# Reshaping an antibody interface against an XRE family regulator

A histidine at the end of a helix sits in the middle of this binding site, within reach of both antibody chains. It belongs to the target, a DNA-binding XRE family transcriptional regulator from Nonomuraea soli. All structures and outcomes here are computed predictions, not measurements.

Target sequence: MRTTTAPPARRPMVRLRTSQWDRIKRAHGYTTDEACAQKLQVARTTITRIKSGDVEPSQKFIAALLWHFQGARFEDLFEVVVSSNAAEPTR

Starting antibody Fv: VH: EVQLVESGGGLVQPGKSLKLSCEASGFTLKKYNMHWVRQAPGRGLESVAYINDVTGETKYADAVKGRFTVSRDNAKNLLFLQMNILKSEDTAMYYCARSRGALDYWGQGTMVTVSS VL: DIQMTQSPSSLPASLGDRVTINCQASQDIDIFLNWYQQKPGKAPKLLIYYADNLADGVPSRFSGSGSGRDSSFTISSLESEDIGSYYCQQVDEYPWTFGPGTKLEIK

Co-folded model of the target and the binder:
């Protein structure tokens, strides 16, 4: 059963707009994602994985980011995309 | 109520030093990026310095780099600007301001006059 | 450093006029531009942040628009309390630089 897995479902996903993120953090006076991770009280690797698309931002992450980086709206920092999610391996 | 009150301005000779203070109330100074902005008489606004709330990293305008130092005392909710080797072109009203992507609260300013 | 220009430098206007002030950056700053009002003898006050967001408590007759290198600020119907100087500020790249200002006067 070489190809028995169903084709990946296309699903809406939230992605961080990385170029907008880099500009918004500079506007708030932050030069590194490490400083932002400290502000948000998350691991630096959480931001790295969200930026790469390896991890979808959680509801909690989205809320924290919008709270601490006031002036940015959801649509400034995030987008909804439709993707085939074949990139994540089965566990 | 958010307030910022600058002090320590005055008349000073070129080459001398002056230390400005900014007292914050109604918010915790440590939780915000803080800025110094100046305005020469009859002129526009110029960014001078800021300090990052999380890392304590500081940035300076080229015109003041090596001469000015921004610092803070978080326990007393105070922001400082140490100004060394003052020049006549440093004559300005000095404002402290709170930042959240924009300078949303400003003090009334303190005037520094450098006259030879 | 990103240089900011404003036009006009001085703007005489009548009460009730629609007023527009323009701001240009020396490079693309996307939406990362703020507008401030400074009344005579007072500290600046934030009006608009990130090109088109009205700051809290600012009257709806004020608005902003633009992206890239060109931005504008509009007062839909000028009131007497709107007299003062208006400054744009880019926040895309340190040092955060201000425009030279536009002095708004009643003619």
């Amino acid at each position: 059963m070489r190809t028995t897995t169903a084709p990946p479902a296309r699903r809406p996903m939230v992605r961080l707009r990385t170029s907008q993120w880099d500009r918004i953090k500079r506007a708030h006076g932050y030069t590194t994602d490490e400083a932002c991770a400290q502000k948000l009280q998350v691991a630096r690797t959480t931001i790295t994985r969200i930026k790469s698309g390896d991890v979808e931002p959680s509801q909690k992450f989205i809320a924290a980011l919008l709270w601490h980086f006031q002036g940015a709206r959801f649509e400034d920092l995030f987008e909804v995309v439709v993707s085939s999610n074949a990139a994540e391996p089965t566990r | 109520e958010v307030q910022l009150v600058e002090s320590g301005g005055g008349l000073v000779q070129p080459g001398k030093s002056l230390k400005l203070s900014c007292e914050a109330s109604g918010f915790t100074l440590k939780k915000y990026n803080m800025h110094w902005v100046r305005q020469a008489p009859g002129r526009g606004l110029e960014s001078v310095a800021y300090i990052n709330d999380v890392t304590g990293e500081t940035k300076y305008a080229d015109a003041v780099k090596g001469r000015f130092t921004v610092s803070r005392d978080n326990a007393k909710n105070l922001l400082f600007l140490q100004m060394n080797i003052l020049k006549s072109e440093d004559t300005a009203m000095y404002y402290c301001a709170r930042s959240r992507g924009a300078l949303d609260y400003w003090g009334q300013g303190t005037m520094v006059t450098v006259s030879s | 450093d990103i240089q900011m220009t404003q036009s006009p430098s001085s703007l005489p206007a009548s009460l009730g006029d629609r007023v527009t002030i323009n701001c240009q950056a020396s490079q693309d700053i996307d939406i990362f531009l703020n507008w401030y009002q400074q009344k005579p003898g007072k500290a600046p006050k934030l009006l608009i942040y990130y090109a088109d967001n009205l700051a809290d408590g600012v009257p709806s007759r004020f608005s902003g628009s633009g992206s890239g290198r060109d931005s504008s600020f509009t007062i839909s119907s000028l009131e007497s309390e709107d007299i003062g100087s208006y400054y744009c500020q880019q926040v895309d790249e340190y040092p955060w630089t201000f425009g030279p200002g536009t002095k708004l006067e009643i003619k």

Numbering runs sequentially along each chain. Antibody residues are marked heavy or light, and all others belong to the target.

At the start, the heavy chain covers the target's G29–T31 loop and the helix bearing K39, while the light chain faces R23, R26 and R73. The chains meet at the histidine, H28. Each mutant is built on the current lead, initially this design, and its changes are kept only if it ranks higher.

## Heavy G101T and light D92T

Heavy G101T with light D92T is a large predicted regression from the current lead. In the lead, the heavy G101 backbone hydrogen-bonds to H28, and light D92 forms salt bridges with R23 and R26. The mutant cannot be placed reliably, so crowding and lost charge pairing are only possible causes.

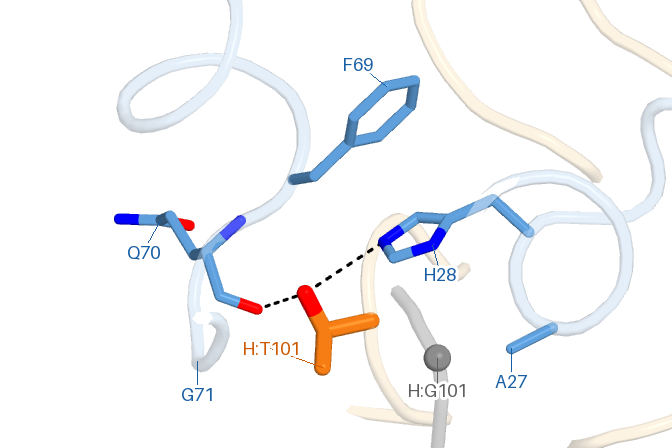
Heavy G101T near target A27, H28 and Q70, with the old side chain gray, the new one orange and target residues blue. The close-ups each come from a single predicted structure, whose polar contacts are dashed; some don't hold up in repeat predictions, and the text doesn't count them.

## Heavy E57D, heavy R100Y and light D30E

These three changes likely disfavor complex formation strongly. Beforehand, heavy E57 hydrogen-bonds to T31, heavy R100 bonds to Q70, and light D30 rests against R23. Both acid swaps preserve charge while altering reach, but no dependable structure emerges to show what fails.

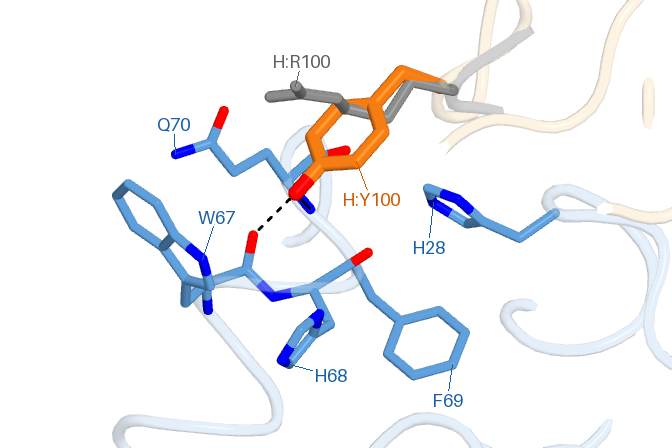
Heavy R100Y near target H28, W67 and Q70.

## Light I29V and light D30V

Against the current lead, light I29V with D30V likely loses on binding. In CDR-L1, light position 29 still grazes R23 and light position 30 still lies against it. The contacts leave the loss unexplained, though removing an acid beside an arginine may contribute.

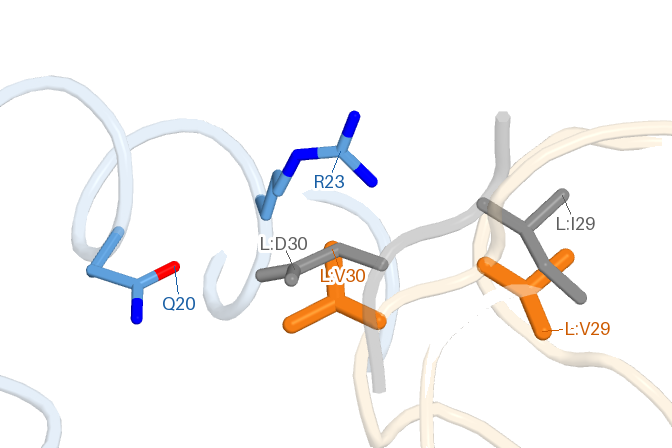
Light I29V and D30V near target Q20 and R23.

## Heavy N33H and heavy R100K

Heavy N33H with R100K is predicted to weaken binding. The original asparagine hydrogen-bonds to the H28 backbone, and the arginine to Q70. Histidine and lysine present their polar groups differently, which might disturb those bonds, but the mutant's placement is uncertain.

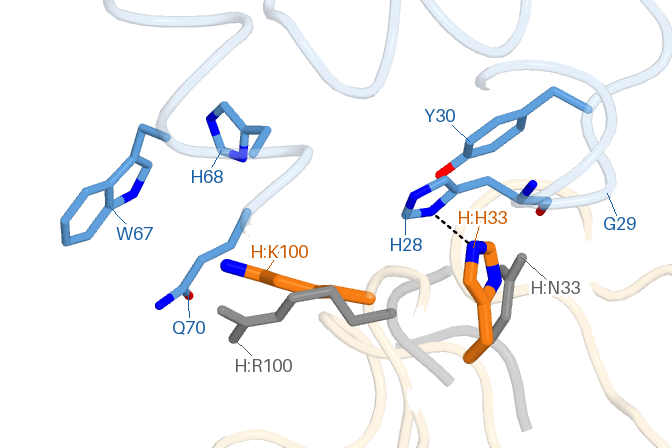
Heavy N33H and R100K near target H28, G29 and Q70.

## Light D30N and light D92Y

Light D30N with D92Y marks a steep computed regression. The pair removes two negative charges facing R23 and R26, including the one that bridges both arginines. An electrostatic penalty is plausible, although there is no trustworthy complex to inspect.

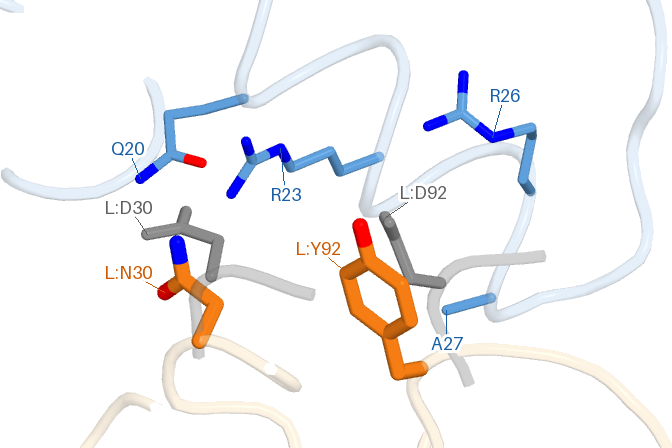
Light D30N and D92Y near target R23 and R26.

## Heavy V54S and light N53W

Heavy V54S with light N53W likely makes complex formation much less favorable. Serine offers less nonpolar surface where valine meets Y30, Q38 and K39, and bulky tryptophan replaces an asparagine bonded to R73. The new contacts cannot be assigned with confidence.

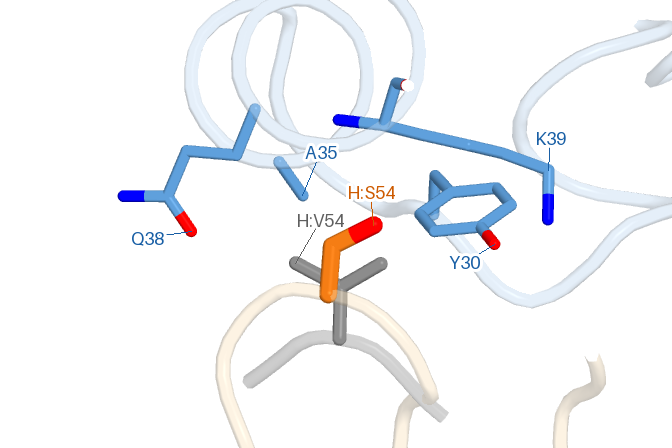
Heavy V54S near target Y30, Q38 and K39.

## Heavy G101L and light Y50F

Against the current lead, heavy G101L with light Y50F likely loses heavily. Both original residues hydrogen-bond to H28. Phenylalanine lacks the tyrosine hydroxyl and leucine adds bulk to CDR-H3, so either could upset recognition of the histidine, but the bound arrangement is unresolved.

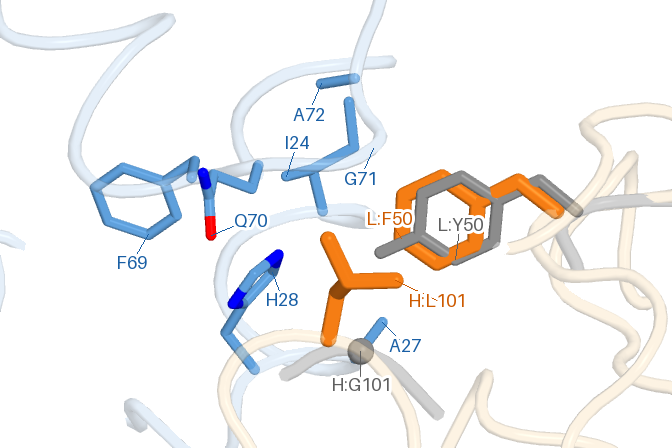
Heavy G101L and light Y50F near target A27, H28 and G71.

## Heavy N52Q and light I31Y

Heavy N52Q with light I31Y improves predicted binding, and both are carried forward. In CDR-H2, the longer amide keeps the bond to the G29 backbone and the contact with Y30. In CDR-L1, isoleucine only brushes D76, whereas tyrosine lies against R73 and D76 and hydrogen-bonds to the latter. Light D30 also gains a salt bridge with R23. The tyrosine's reach is an attractive explanation, though neither change is tested alone.

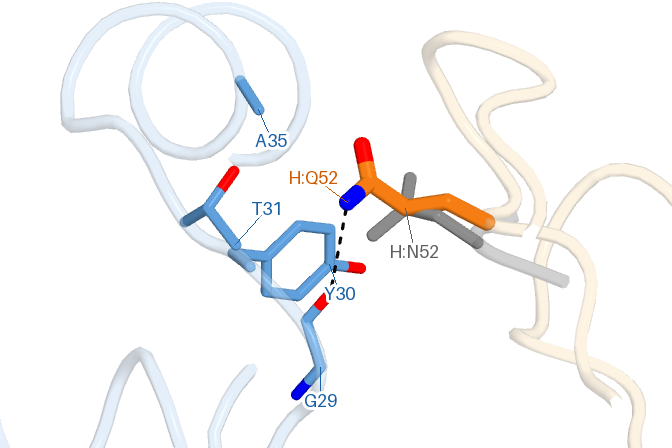
Heavy N52Q near target G29 and Y30.

## Heavy V54I, heavy R100I and light F32L

This trio greatly weakens modelled binding. Heavy I54 loses contact with A35, heavy I100 cannot make the arginine's bonds to Q70 and the W67 backbone, and light L32 keeps R23 but gives up I24 and A27. Bonds from the heavy backbone to K39 and H28 also vanish, suggesting a widely loosened interface.

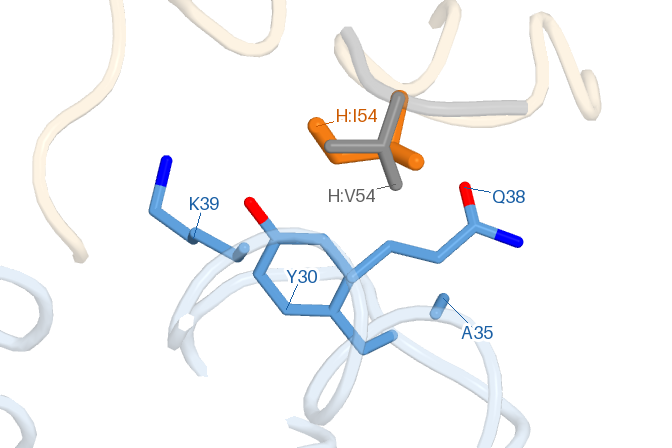
Heavy V54I near target A35, Q38 and K39.

## Heavy K30S, heavy R100F and light D30S

Together these changes are a predicted improvement, and the mutant becomes the current lead. Heavy position 30 has no lasting target contact either way. Heavy F100 gives up the arginine's hydrogen bonds but stays against Q70, and its backbone takes over the H28 bond from heavy G101. Light S30 loses the links to Q20 and R23. Meanwhile, light Y49 gains a bond to Q70 and light Y50 settles against H28, so a better fit there may outweigh the losses.

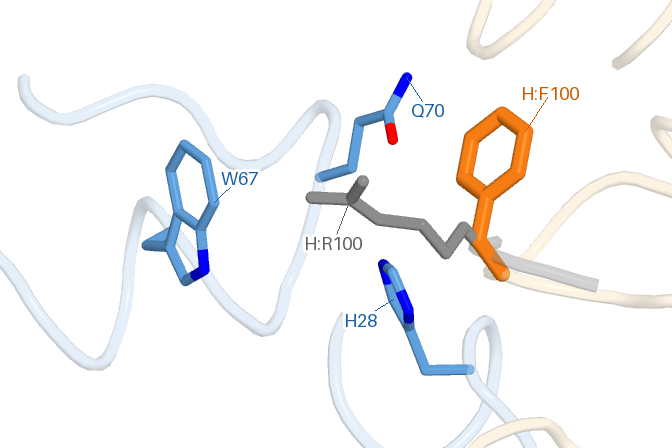
Heavy R100F near target H28, W67 and Q70.

## Heavy Y50I, light Y50W and light D52Y

These changes likely disfavor complex formation severely. Heavy I50 loses the tyrosine's hold on G29, light W50 still touches H28 but no longer bonds to it, and light Y52 forfeits the salt bridge with R73. Hydrophobic bulk appears a poor substitute for these polar contacts.

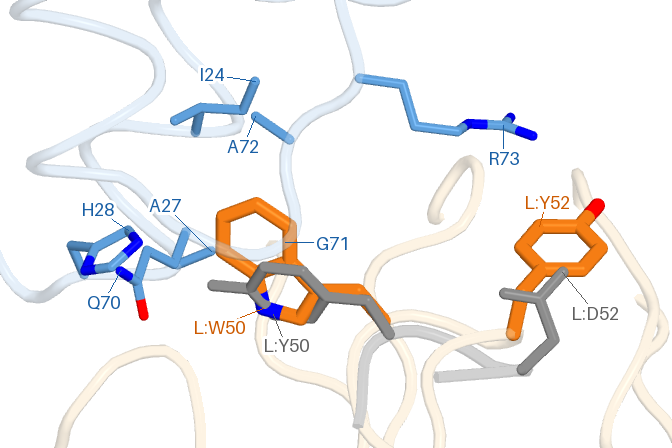
Light Y50W and D52Y near target H28, G71 and R73.

## Heavy Q52N and heavy F100G

Against the current lead, heavy Q52N with F100G likely ties on binding, so the lead stays. Asparagine preserves the contacts with G29 and Y30. Glycine loses the packing against Q70 but retains the backbone bond to H28. Unless the effects cancel, neither the longer amide nor the ring seems essential here.

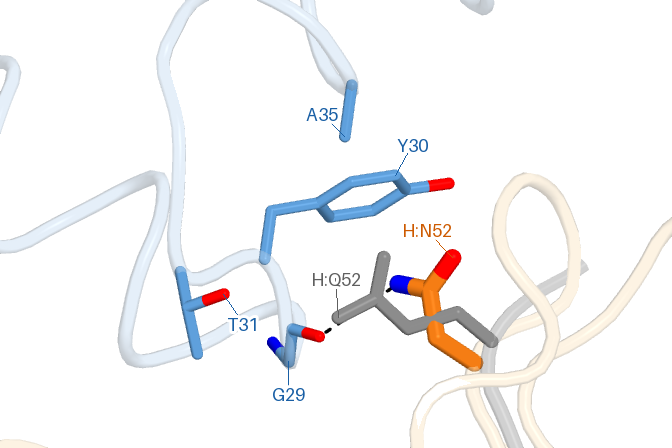
Heavy Q52N near target G29, Y30 and T31.

## Heavy F100S and heavy G101E

Heavy F100S with G101E is expected to weaken binding. Serine loses the backbone bond to H28, glutamate moves against H28 and Q70, and light Y49 parts from Q70. Since the previous mutant tolerates losing the ring, a rearranged CDR-H3 is a likelier cause than the missing aromatic surface.

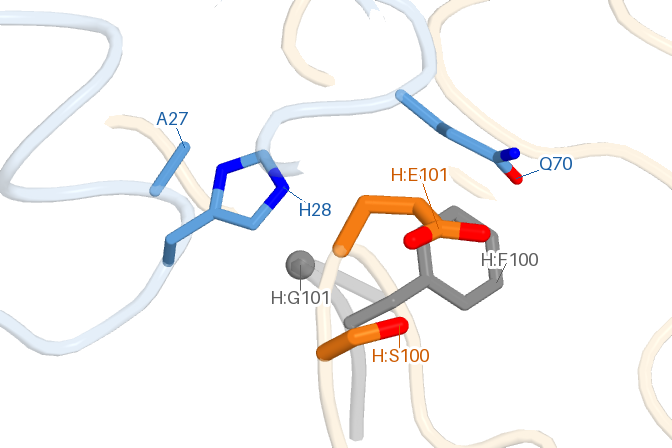
Heavy F100S and G101E near target A27, H28 and Q70.

## Heavy Y50G and light V91I

Heavy Y50G with light V91I is a computed regression. Glycine abandons the packing and hydrogen bond at G29, while isoleucine touches A27 as valine does. The heavy F100 bond to H28 and the light Y50 contact with A27 also disappear, suggesting a poorer grip on the helix end.

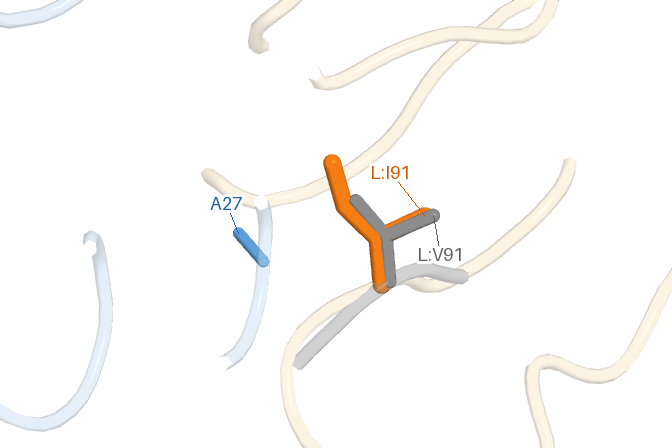
Light V91I near target A27.

## Heavy F100S, light F32W and light Y50N

This combination likely disfavors complex formation by a wide margin. Heavy S100 trades the H28 bond for one to Q70, and light W32 loses R23. Light N50 bonds to the G71 backbone but lacks the tyrosine's broad packing and its H28 bond. Leaving the histidine poorly engaged may explain the drop.

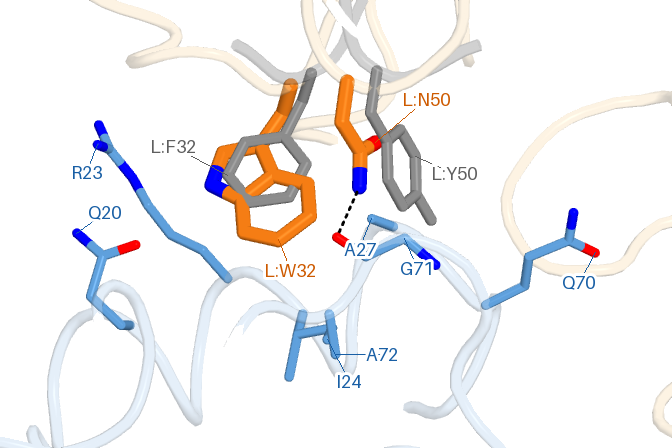
Light F32W and Y50N near target R23, I24, A27 and G71.

## Light I29E and light V91N

Against the current lead, light I29E with V91N likely loses badly. Glutamate, like isoleucine, only skims R23, and asparagine keeps the A27 contact while adding a bond to its backbone. However, light Y31 loses R73 and light Y49 loses Q70. The polar replacements may unsettle the light chain's loops at a cost the new bond cannot repay.

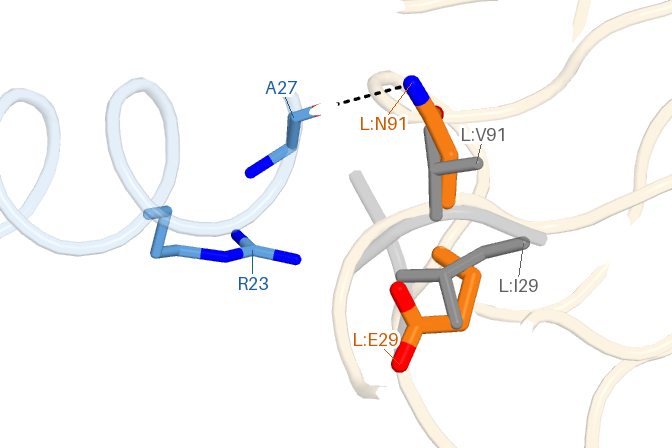
Light I29E and V91N near target R23 and A27.

## Heavy F100Y and light Y49I

Heavy F100Y with light Y49I weakens predicted binding. The new tyrosine reaches H68 and bonds to the W67 backbone, while the H28 bond returns to heavy G101. In the framework, light I49 loses the Q70 bond and scarcely reaches Q70 or G71. Light chain contacts with R23, I24 and R73 also slip, apparently outweighing the gains.

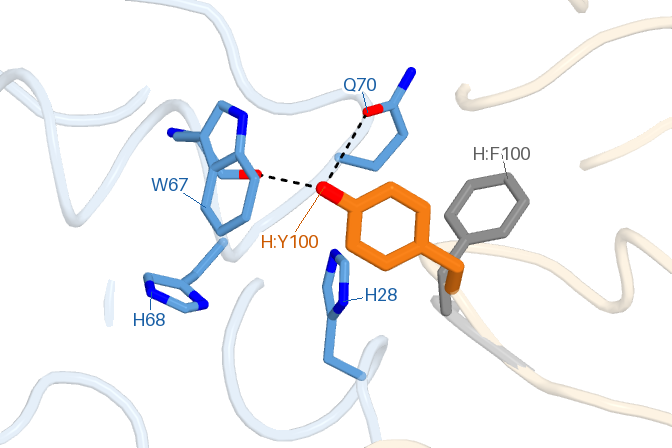
Heavy F100Y near target W67, H68 and Q70.

## Heavy A102R and light V91T

Heavy A102R with light V91T is a predicted improvement, and both are kept. Arginine only brushes H28 and Q70, where alanine has no stable contact, and threonine touches A27 less than valine does. The benefit may be indirect: heavy F100 gives up Q70 and its backbone bond to nestle among H28, K39 and F69.

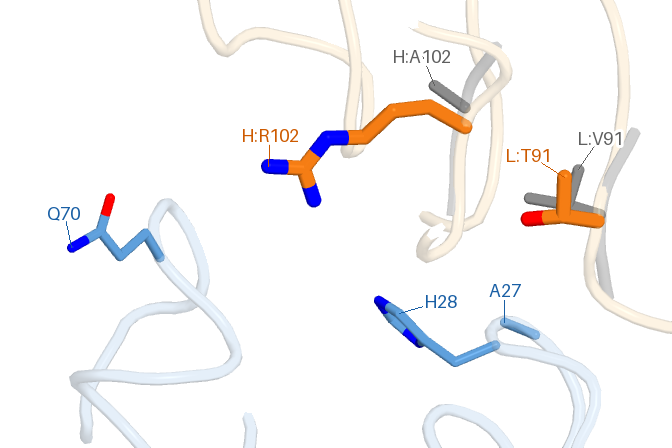
Heavy A102R and light V91T near target A27, H28 and Q70.

## The resulting design

This last mutant is the best overall, with a confidently modelled interface and far better predicted binding than the start. It carries heavy K30S, N52Q, R100F and A102R, with light D30S, I31Y and V91T.

Final sequence: VH: EVQLVESGGGLVQPGKSLKLSCEASGFTLSKYNMHWVRQAPGRGLESVAYIQDVTGETKYADAVKGRFTVSRDNAKNLLFLQMNILKSEDTAMYYCARSFGRLDYWGQGTMVTVSS VL: DIQMTQSPSSLPASLGDRVTINCQASQDISYFLNWYQQKPGKAPKLLIYYADNLADGVPSRFSGSGSGRDSSFTISSLESEDIGSYYCQQTDEYPWTFGPGTKLEIK

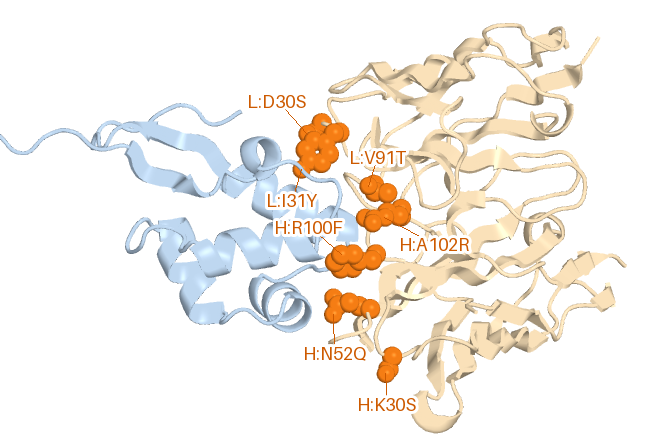
The final complex, with the target pale blue, the antibody pale orange and changed side chains as orange spheres.

## What this target wants

Because the changes come in groups, preferences at single positions are inferences. The predictions favor surrounding H28 and the following loop with hydrogen-bonding side chains: tyrosine at light 50 and heavy 50, asparagine at heavy 33, and either amide at heavy 52. Phenylalanine suits heavy 100, particularly alongside heavy R102 and light T91, although glycine is tolerated there in an earlier lead.

Around that center, they favor acids facing the target's basic residues: light D92 for R23 and R26, light D52 for R73, and heavy D53 for K39. The acid at light 30 appears dispensable. Light F32 and heavy V54 supply packing against the helices, and light Y31 extends the interface to D76.

The predictions argue against enlarging heavy G101, replacing the tyrosine at position 50 of either chain, or removing the acids at light 52 and 92. They also discourage gaining a hydrogen bond at the expense of established contacts nearby.